Biochemist: The target is a sugar phosphate isomerase from Bacillota.

Target sequence: MDIKEKIAVQLYSVRKEMERDLEGTFKKIHEIGFRYVQLDGMRGNNPAEVLRLLSKYELKVIGMHIKHDRFMTDLDCIIQEAYYFGCKTIFDKYIEEEDQTLAGYKATKEVLIRAVQRLNALGFRVGLHNPEYDFNALIAGRRVMDFITDPVNGICIYAEPDTYWIRAAGHDEGEFIKRYSGRAPIVHMKDFVSGFALEDMDNNLVEIGQGEVDFRAIIDWGEANGVEYYCIEQDRSKRDMFDTLKSSYSYLLNL

Starting nanobody, numbered sequentially: EVQLVESGGGLVQPGGSLRLSCAASGFELSFYRTAWYRQAPGKGRELVAGINGDGRIDYADSVKGRFTISRDNAKNTLYLQMNSLRPEDTAVYYCAAIRYRYDDGSLSIHWGQGTLVTVSS

Backbone model:
């Protein structure tokens, strides 16, 4: 199965490298073979320079992570950024710790519903990334992601599932992800190895191909269920991040 | 302010039992992964048992079948019931509240002060 045109990288993975050397980072991302990126802010760089270099190194923005508080206070600027970078698929990237409460999760759902109501007419998709807190709380017996993203009156909030966080929570990623059929345009591809404490991220987060996640099963399901991009994300690495991303890219390409 | 206070440690003979408690304040246990760790002399801290906010439980292989982690959300307290204790279970036991910090790629752990368990004849 040839998924080369669906492999993306979440630029959060190279956040430190972008802050230090934007052009060098985009050049290396291109040289690895990536053509599709998920944007995670400007990392201290001028937006016009980011756009210019994305074009220079043939990198298309296929998703944008947006800071949580901006959905309340900054929606007009989000719209302008989306048009500027040519991408209408946006995600609330992380519900801040102070909002990781019953009241905070309820308020987040209301905020995202209002954002969808305004942005739907402009052709946007609005979603929520599911990091660790999805398995650290239940809202009336339901997972945070399920509670927030379940459709209400035809309003759809998309999911962005993460294979590492699913597996770290003790779930079979191939079964768990099925709950998001038709509602997960981007899946974060991240690998997990058992034998360490769940919170020992330095040892249990590994390069794609080094762990236990069944990426063939994820891709097979995704191709039948509306997944548009398989987005590599690496929070940390014991070696050079570009070498890690190259290894992960090659693994997915050769499945 | 997040605080974790362990109690219930002590001296016990092999085959005996102890129950550890960890009183939490400044946060609700049901919204965090919480765990018991232990540190034997000359060794690093190792996971003993964890419980996610959603109630899923995991154990180190060395304690499966002997130890039971549990949580009382109304009292905001984490427990570890330790049965069939062995000399190799001798350690300082720590309560931990755990956060994965996705936005900066780091792990945040709040530790208690620890409670000593000694298993000796």
């Amino acid at each position: 199965m040839d998924i080369k045109e669906k492999i993306a990288v979440q630029l959060y993975s190279v956040r430190k490298e972008m802050e230090r050397d934007l052009e060098g980072t985009f050049k290396k991302i291109h040289e690895i073979g990536f053509r599709y990126v998920q944007l995670d802010g400007m990392r201290g760089n001028n937006p016009a320079e980011v756009l210019r270099l994305l074009s220079k190194y043939e990198l298309k923005v296929i998703g944008m992570h947006i800071k949580h508080d901006r959905f309340m206070t900054d929606l007009d600027c989000i719209i302008q950024e989306a048009y500027y970078f040519g991408c209408k698929t946006i995600f609330d990237k992380y519900i801040e710790e102070e909002d990781q409460t019953l009241a905070g999760y309820k308020a987040t759902k209301e905020v995202l519903i209002r954002a969808v109501q305004r942005l739907n007419a402009l052709g946007f998709r609005v979603g929520l990334h599911n990091p660790e807190y999805d398995f650290n709380a239940l809202i009336a017996g339901r997972r945070v992601m399920d509670f927030i993203t379940d459709p209400v009156n035809g309003i759809c909030i998309y999911a962005e599932p993460d294979t590492y966080w699913i597996r770290a929570a003790g779930h079979d990623e191939g079964e768990f992800i099925k709950r998001y059929s038709g509602r997960a345009p981007i899946v974060h591809m991240k690998d997990f190895v058992s034998g360490f404490a769940l919170e020992d991220m330095d040892n249990n987060l590994v390069e794609i191909g080094q762990g236990e996640v069944d990426f063939r099963a994820i891709i097979d399901w995704g191709e039948a269920n509306g997944v548009e991009y398989y987005c590599i994300e690496q929070d940390r690495s014991k070696r050079d991040m570009f070498d890690t991303l190259k290894s992960s890219y090659s693994y997915l390409l050769n499945l | 302010e997040v605080q974790l206070v362990e109690s219930g440690g002590g001296l016990v003979q092999p085959g005996g039992s102890l129950r550890l408690s960890c009183a939490a304040s400044g946060f609700e246990l049901s919204f965090y992964r919480t765990a018991w760790y232990r540190q034997a002399p000359g060794k690093g801290r190792e996971l003993v048992a964890g419980i996610n906010g959603d109630g899923r439980i995991d154990y180190a292989d060395s304690v499966k079948g002997r130890f039971t982690i549990s949580r009382d959300n109304a009292k905001n307290t984490l427990y570890l019931q330790m049965n069939s204790l062995r000399p190799e279970d001798t350690a300082v036991y720590y309560c931990a509240a755990i956060r994965y910090r996705y936005d900066d790629g780091s792990l945040s752990i709040h530790w208690g002060q620890g409670t000593l368990v000694t298993v000796s004849s």

Every structure and binding effect here is computed, not measured.

In the first round, the binder's CDR3 takes Ile98 to Leu and Asp104 to Phe. What happens?

Structural biologist: The variant is expected to be a much weaker binder. Ile98 originally rests against target Glu199, and Asp104's backbone hydrogen-bonds to target Arg15. The variant cannot be placed reliably, so its contacts are unknown. The starting nanobody remains the working design.

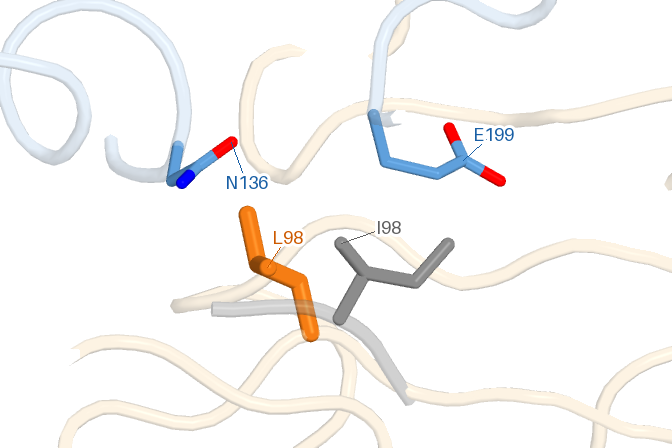
Ile98 to Leu, overlaid on the earlier pose near target Asn136 and Glu199, with the old side chain gray, the new orange and target residues blue. Throughout, dashed lines are the polar contacts of just the one model drawn; a bond that most other predictions lack is treated as absent in the text.

Biochemist: What about Arg56 to Lys in CDR2, with Tyr100 to Thr in CDR3?

Structural biologist: A weaker binder is expected. Lys56 keeps arginine's hydrogen bond to the target backbone at Gly170 but loses the one at Ala169. Thr100 still contacts target Glu132 and Trp165, though its backbone bond moves from Tyr94 to Glu132. Binder Asp104 and Gly105 also lose backbone bonds, suggesting that CDR3 shifts.

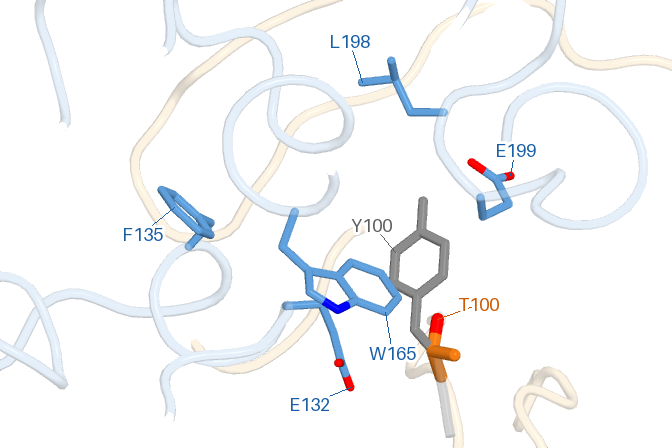
Tyr100 to Thr beside target Glu132 and Trp165.

Biochemist: And Arg33 to His in CDR1, with Ser106 to Thr in CDR3?

Structural biologist: That is expected to be a far weaker binder, with no trustworthy placement. Arg33 lies against target Leu198 and forms a salt bridge with Glu199, while Ser106 only grazes target Arg236. Histidine, shorter and mostly neutral, probably cannot replace that bridge.

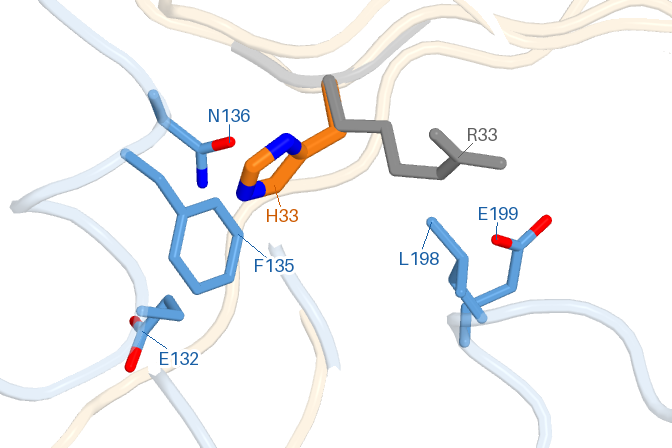
Arg33 to His, overlaid on the earlier pose near target Leu198 and Glu199.

Biochemist: How do Phe31 to Lys in CDR1 and Gly53 to Tyr in CDR2 fare?

Structural biologist: They should make a much weaker binder, and its position is unresolved. Phe31 nestles among target Thr101, Leu102, Tyr105 and Ala137, a largely nonpolar patch that may resist a charge. Gly53 skims target Phe135, Asn136 and Ala137, where tyrosine might not fit.

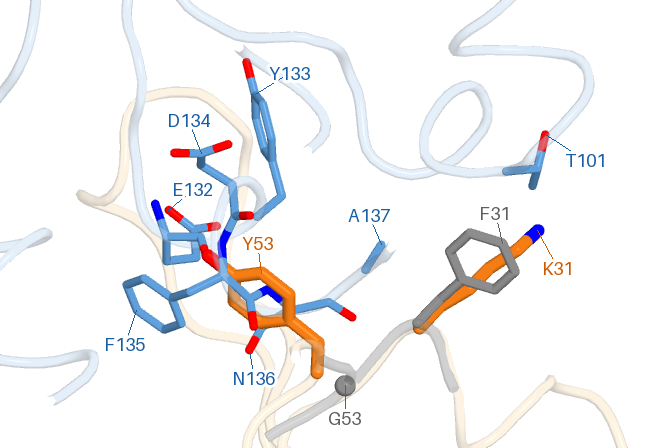
Phe31 to Lys and Gly53 to Tyr, overlaid on the earlier pose near target Thr101, Phe135 and Ala137.

Biochemist: Suppose Arg33 to Met accompanies Leu107 to Arg in CDR3.

Structural biologist: The expectation is a much weaker binder. Both original residues contact target Glu199. Methionine has no charge to pair with it, and without a dependable pose I cannot say where Arg107 goes.

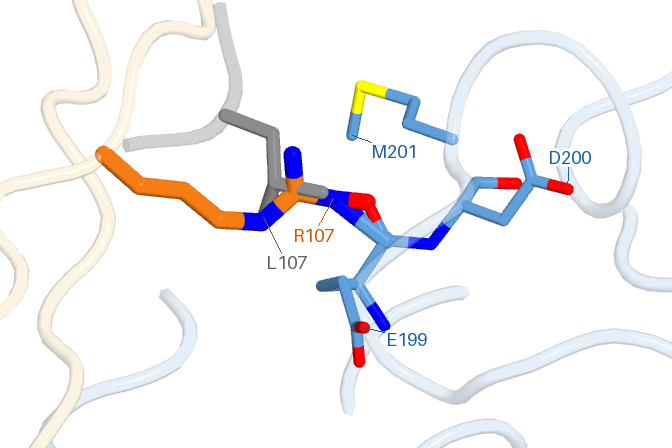
Leu107 to Arg near target Glu199 and Met201.

Biochemist: What of Ala35 to Ser in CDR1, with Ile98 to Val?

Structural biologist: Conservative as they look, these swaps are expected to give a far weaker binder, with uncertain placement. Ala35 brushes target Glu199 and Ile98 presses against it, so the fit around that glutamate may be exacting.

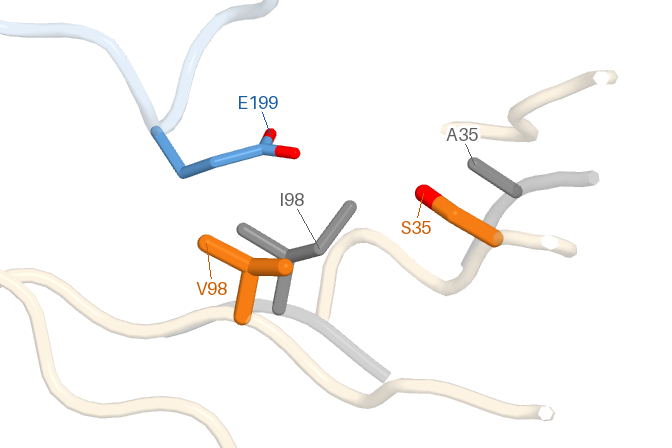
Ile98 to Val and Ala35 to Ser around target Glu199.

Biochemist: Next, Arg33 to Tyr with Gly105 to Asn in CDR3?

Structural biologist: Again a much weaker binder is predicted, with no convincing pose. Tyrosine cannot form Arg33's salt bridge. Gly105's backbone hydrogen-bonds to target Tyr12 and Arg236, an arrangement that an added side chain could disturb.

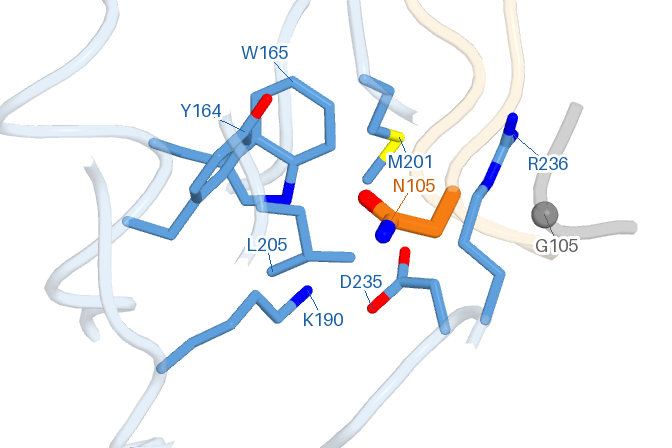
Gly105 to Asn, overlaid on the earlier pose near target Trp165 and Arg236.

Biochemist: Within CDR3, what do Arg99 to Asn and Tyr100 to Ile do?

Structural biologist: The pair is expected to yield a much weaker binder. Arg99 leans on target Glu97 and hydrogen-bonds to Gln100, while Tyr100 sits against target Glu132 and Trp165. Shorter side chains may not reach, though the new arrangement is unclear.

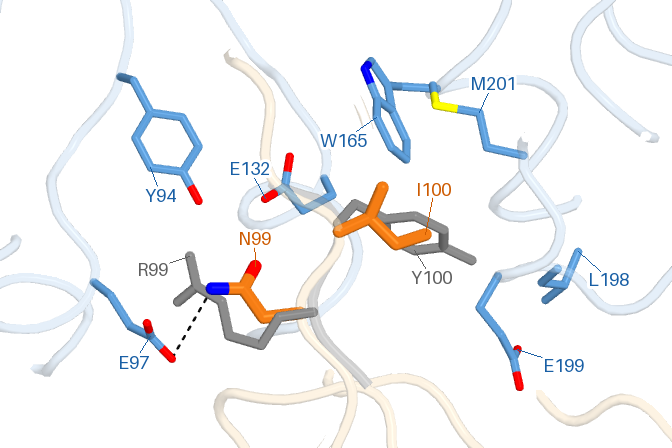
Arg99 to Asn and Tyr100 to Ile near target Glu97, Glu132 and Trp165.

Biochemist: And Arg99 to His with Leu107 to Val?

Structural biologist: This is expected to be a stronger binder, and it becomes the working design. His99 stays against target Glu97 and hydrogen-bonds to it, replacing arginine's bond to Gln100. Val107 contacts target Met201 instead of Glu199, plausibly a better partner for a nonpolar side chain. Either swap could be responsible.

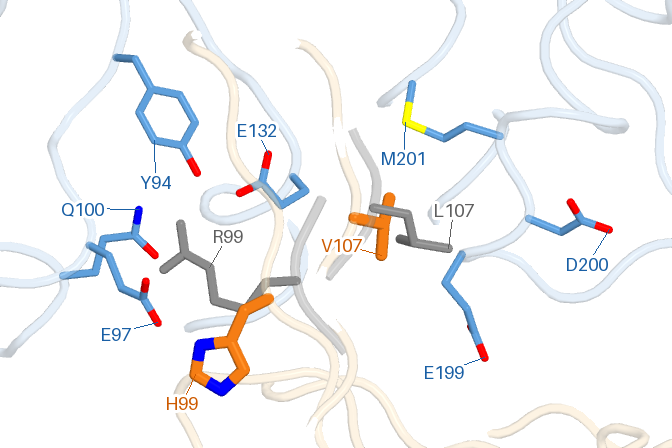
Arg99 to His and Leu107 to Val near target Glu97, Glu199 and Met201.

Biochemist: From there, what about Arg33 to Ile, with Tyr102 to Lys in CDR3?

Structural biologist: Expect a far weaker binder, whose placement is unreliable. Besides Arg33's charge, it sacrifices Tyr102's ring. In the working design, that tyrosine lies against target Lys93 and Tyr94 and hydrogen-bonds to Glu233, while its backbone bonds to Tyr12.

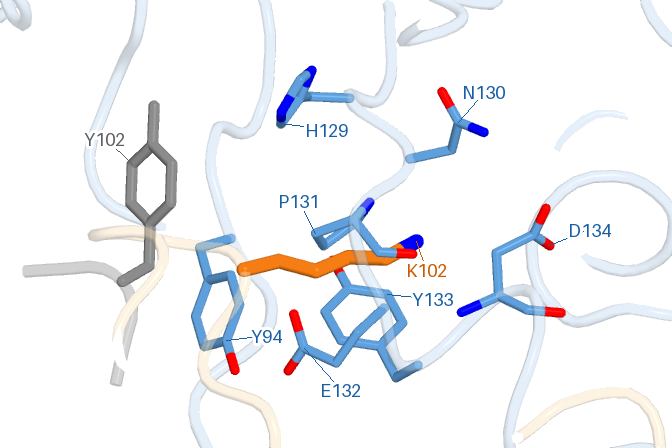
Tyr102 to Lys, overlaid on the earlier pose near target Tyr94 and Glu132.

Biochemist: How about Ile98 to Lys and Asp104 to Tyr?

Structural biologist: That variant is expected to be a much weaker binder. Lysine might seem suited to target Glu199, which Ile98 touches, but no credible pose supports a salt bridge. Asp104 now only brushes target Tyr12 and Arg15, so its contacts explain little.

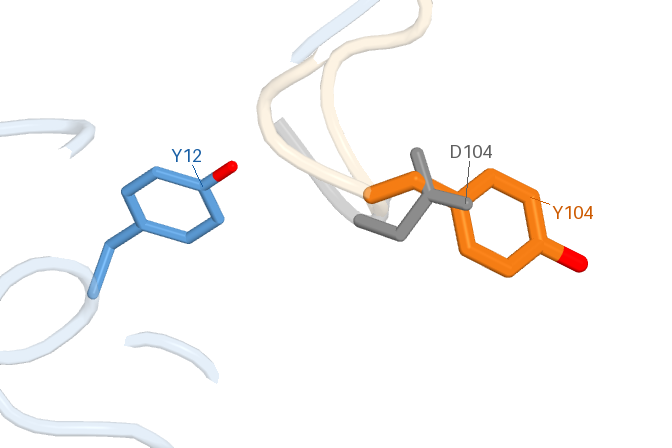
Asp104 to Tyr beside target Tyr12.

Biochemist: What if Arg33 to Tyr comes with Val107 to Arg?

Structural biologist: The prediction is a weaker binder. Tyr33 still touches target Leu198 but loses the Glu199 salt bridge. Arg107 keeps target Met201, adds Trp165, Leu198 and Glu199, and hydrogen-bonds to Leu198's backbone. Binder Tyr32 and Asn52 gain hydrogen bonds, while Leu47, Asp54 and Arg56 lose contacts. Apparently the gains do not cover the losses.

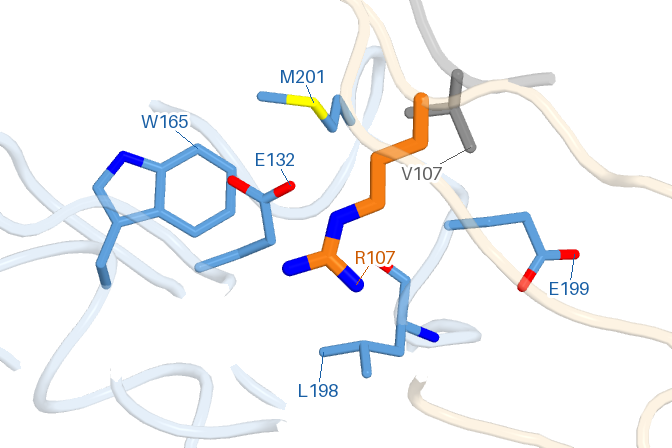
Val107 to Arg among target Trp165, Leu198, Glu199 and Met201.

Biochemist: And Ile98 to Asp with Ser106 to Ile?

Structural biologist: It should be a much weaker binder, and no clear pose emerges. Aspartate would replace a nonpolar contact with negative charge beside target Glu199, possibly repelling it. Ile106 adds bulk where serine hardly meets target Arg236.

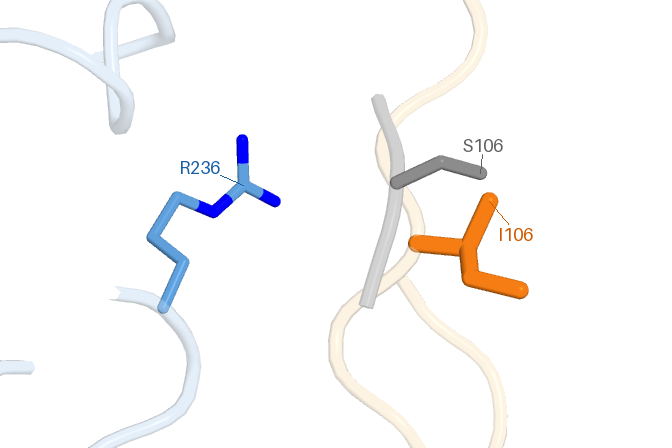
Ser106 to Ile, overlaid on the earlier pose near target Arg236.

Biochemist: What follows from Asp54 to Ser in CDR2, with Tyr100 to Asp?

Structural biologist: A far weaker binder is expected, its geometry uncertain. Asp54 touches target Phe135 and Leu138 and forms a salt bridge with Arg143, which serine cannot do. Tyr100 rests among target Glu132, Trp165, Glu199 and Met201, where the acids would probably repel aspartate.

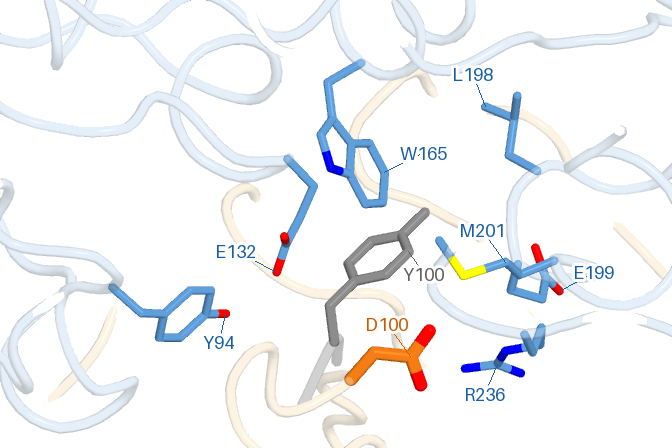
Tyr100 to Asp near target Glu132, Trp165 and Glu199.

Biochemist: At the same positions, Asp54 to Ile and Tyr100 to Arg?

Structural biologist: This too is expected to be a much weaker binder. Ile54 contacts target Phe135, Ala137 and Leu138 but forfeits the Arg143 bridge. Arg100 finds no lasting partner, despite the acids around tyrosine's old site. Binder Asn52 gains a hydrogen bond, but Val107 loses target Met201.

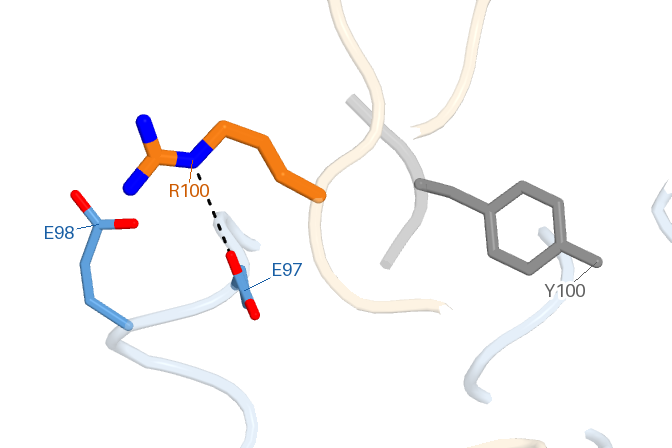
Tyr100 to Arg near target Glu97 and Glu98, with the old binder overlaid on the new pose.

Biochemist: What about Tyr32 to His in CDR1, with Ser106 to Gly?

Structural biologist: Together they are expected to make a stronger binder, and both join the working design. Before and after, position 32 only grazes target Glu97, Gln100 and Asn136, and position 106 target Arg236. Binder Gly53 gains a backbone hydrogen bond to target Asn136. The loops may settle differently, but the swapped residues' own contacts don't explain the gain.

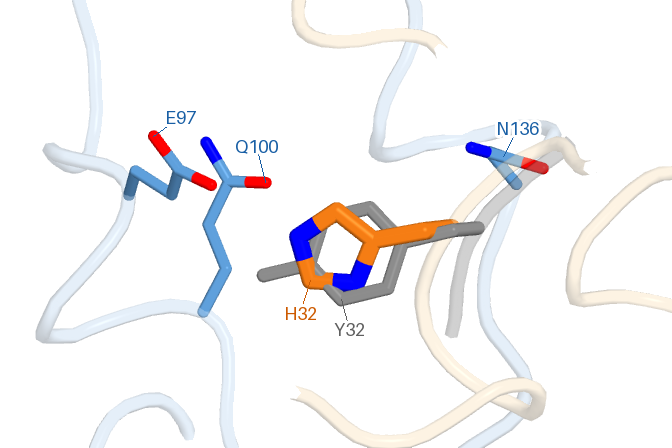
Tyr32 to His near target Glu97, Gln100 and Asn136.

Biochemist: And Asp54 to Glu with Tyr100 to Phe?

Structural biologist: That is expected to be a weaker binder, so neither swap is kept. Glu54 retains the bridge to target Arg143 and adds hydrogen bonds to His171 and Phe135's backbone. Phe100 keeps tyrosine's partners, adding target Leu198, Glu199 and a backbone bond to Tyr94. These richer contacts leave the decline unexplained.

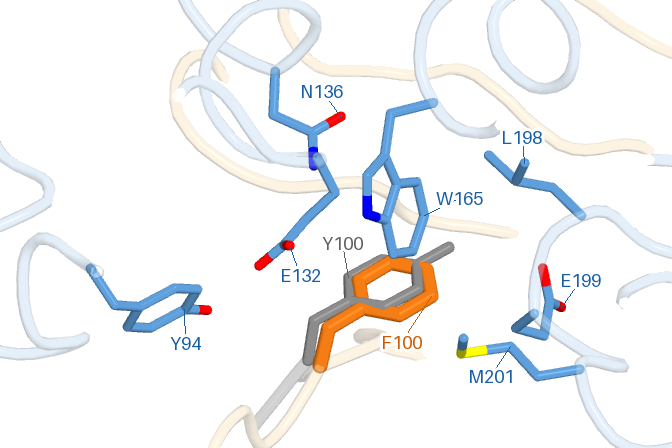
Tyr100 to Phe among target Tyr94, Glu132, Trp165 and Met201.

Biochemist: Which design comes out best?

Structural biologist: The one carrying Tyr32 to His, Arg99 to His, Ser106 to Gly and Leu107 to Val. It is expected to be a much stronger binder than the start, with a confidently modelled interface.

Final sequence: EVQLVESGGGLVQPGGSLRLSCAASGFELSFHRTAWYRQAPGKGRELVAGINGDGRIDYADSVKGRFTISRDNAKNTLYLQMNSLRPEDTAVYYCAAIHYRYDDGGVSIHWGQGTLVTVSS

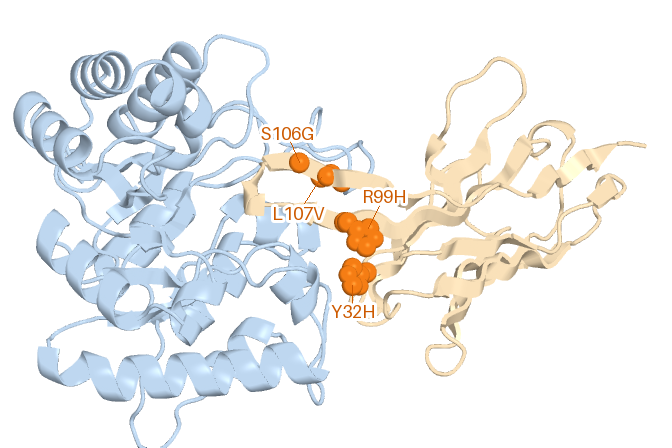
The final complex, with the target pale blue, the binder pale orange and changed side chains as orange spheres.

Biochemist: So what does this target want from a binder?

Structural biologist: The predictions favor surrounding target Glu199 with positive Arg33, nonpolar Ile98 and hydrogen-bonding framework Tyr37. They favor Asp54 opposite target Arg143, and aromatic rings at binder positions 31, 100 and 102: phenylalanine by target Leu102, and tyrosines by Trp165 and Tyr94. Binder Gly53 and Gly105 supply backbone hydrogen bonds. His99, bonding to target Glu97, is favored together with Val107 against target Met201, as is the peripheral binder pair His32 and Gly106.

They argue against removing either salt bridge, replacing Ile98, putting charges in place of those rings or enlarging Gly53 and Gly105. Since every round pairs two swaps, each single-position preference remains an inference.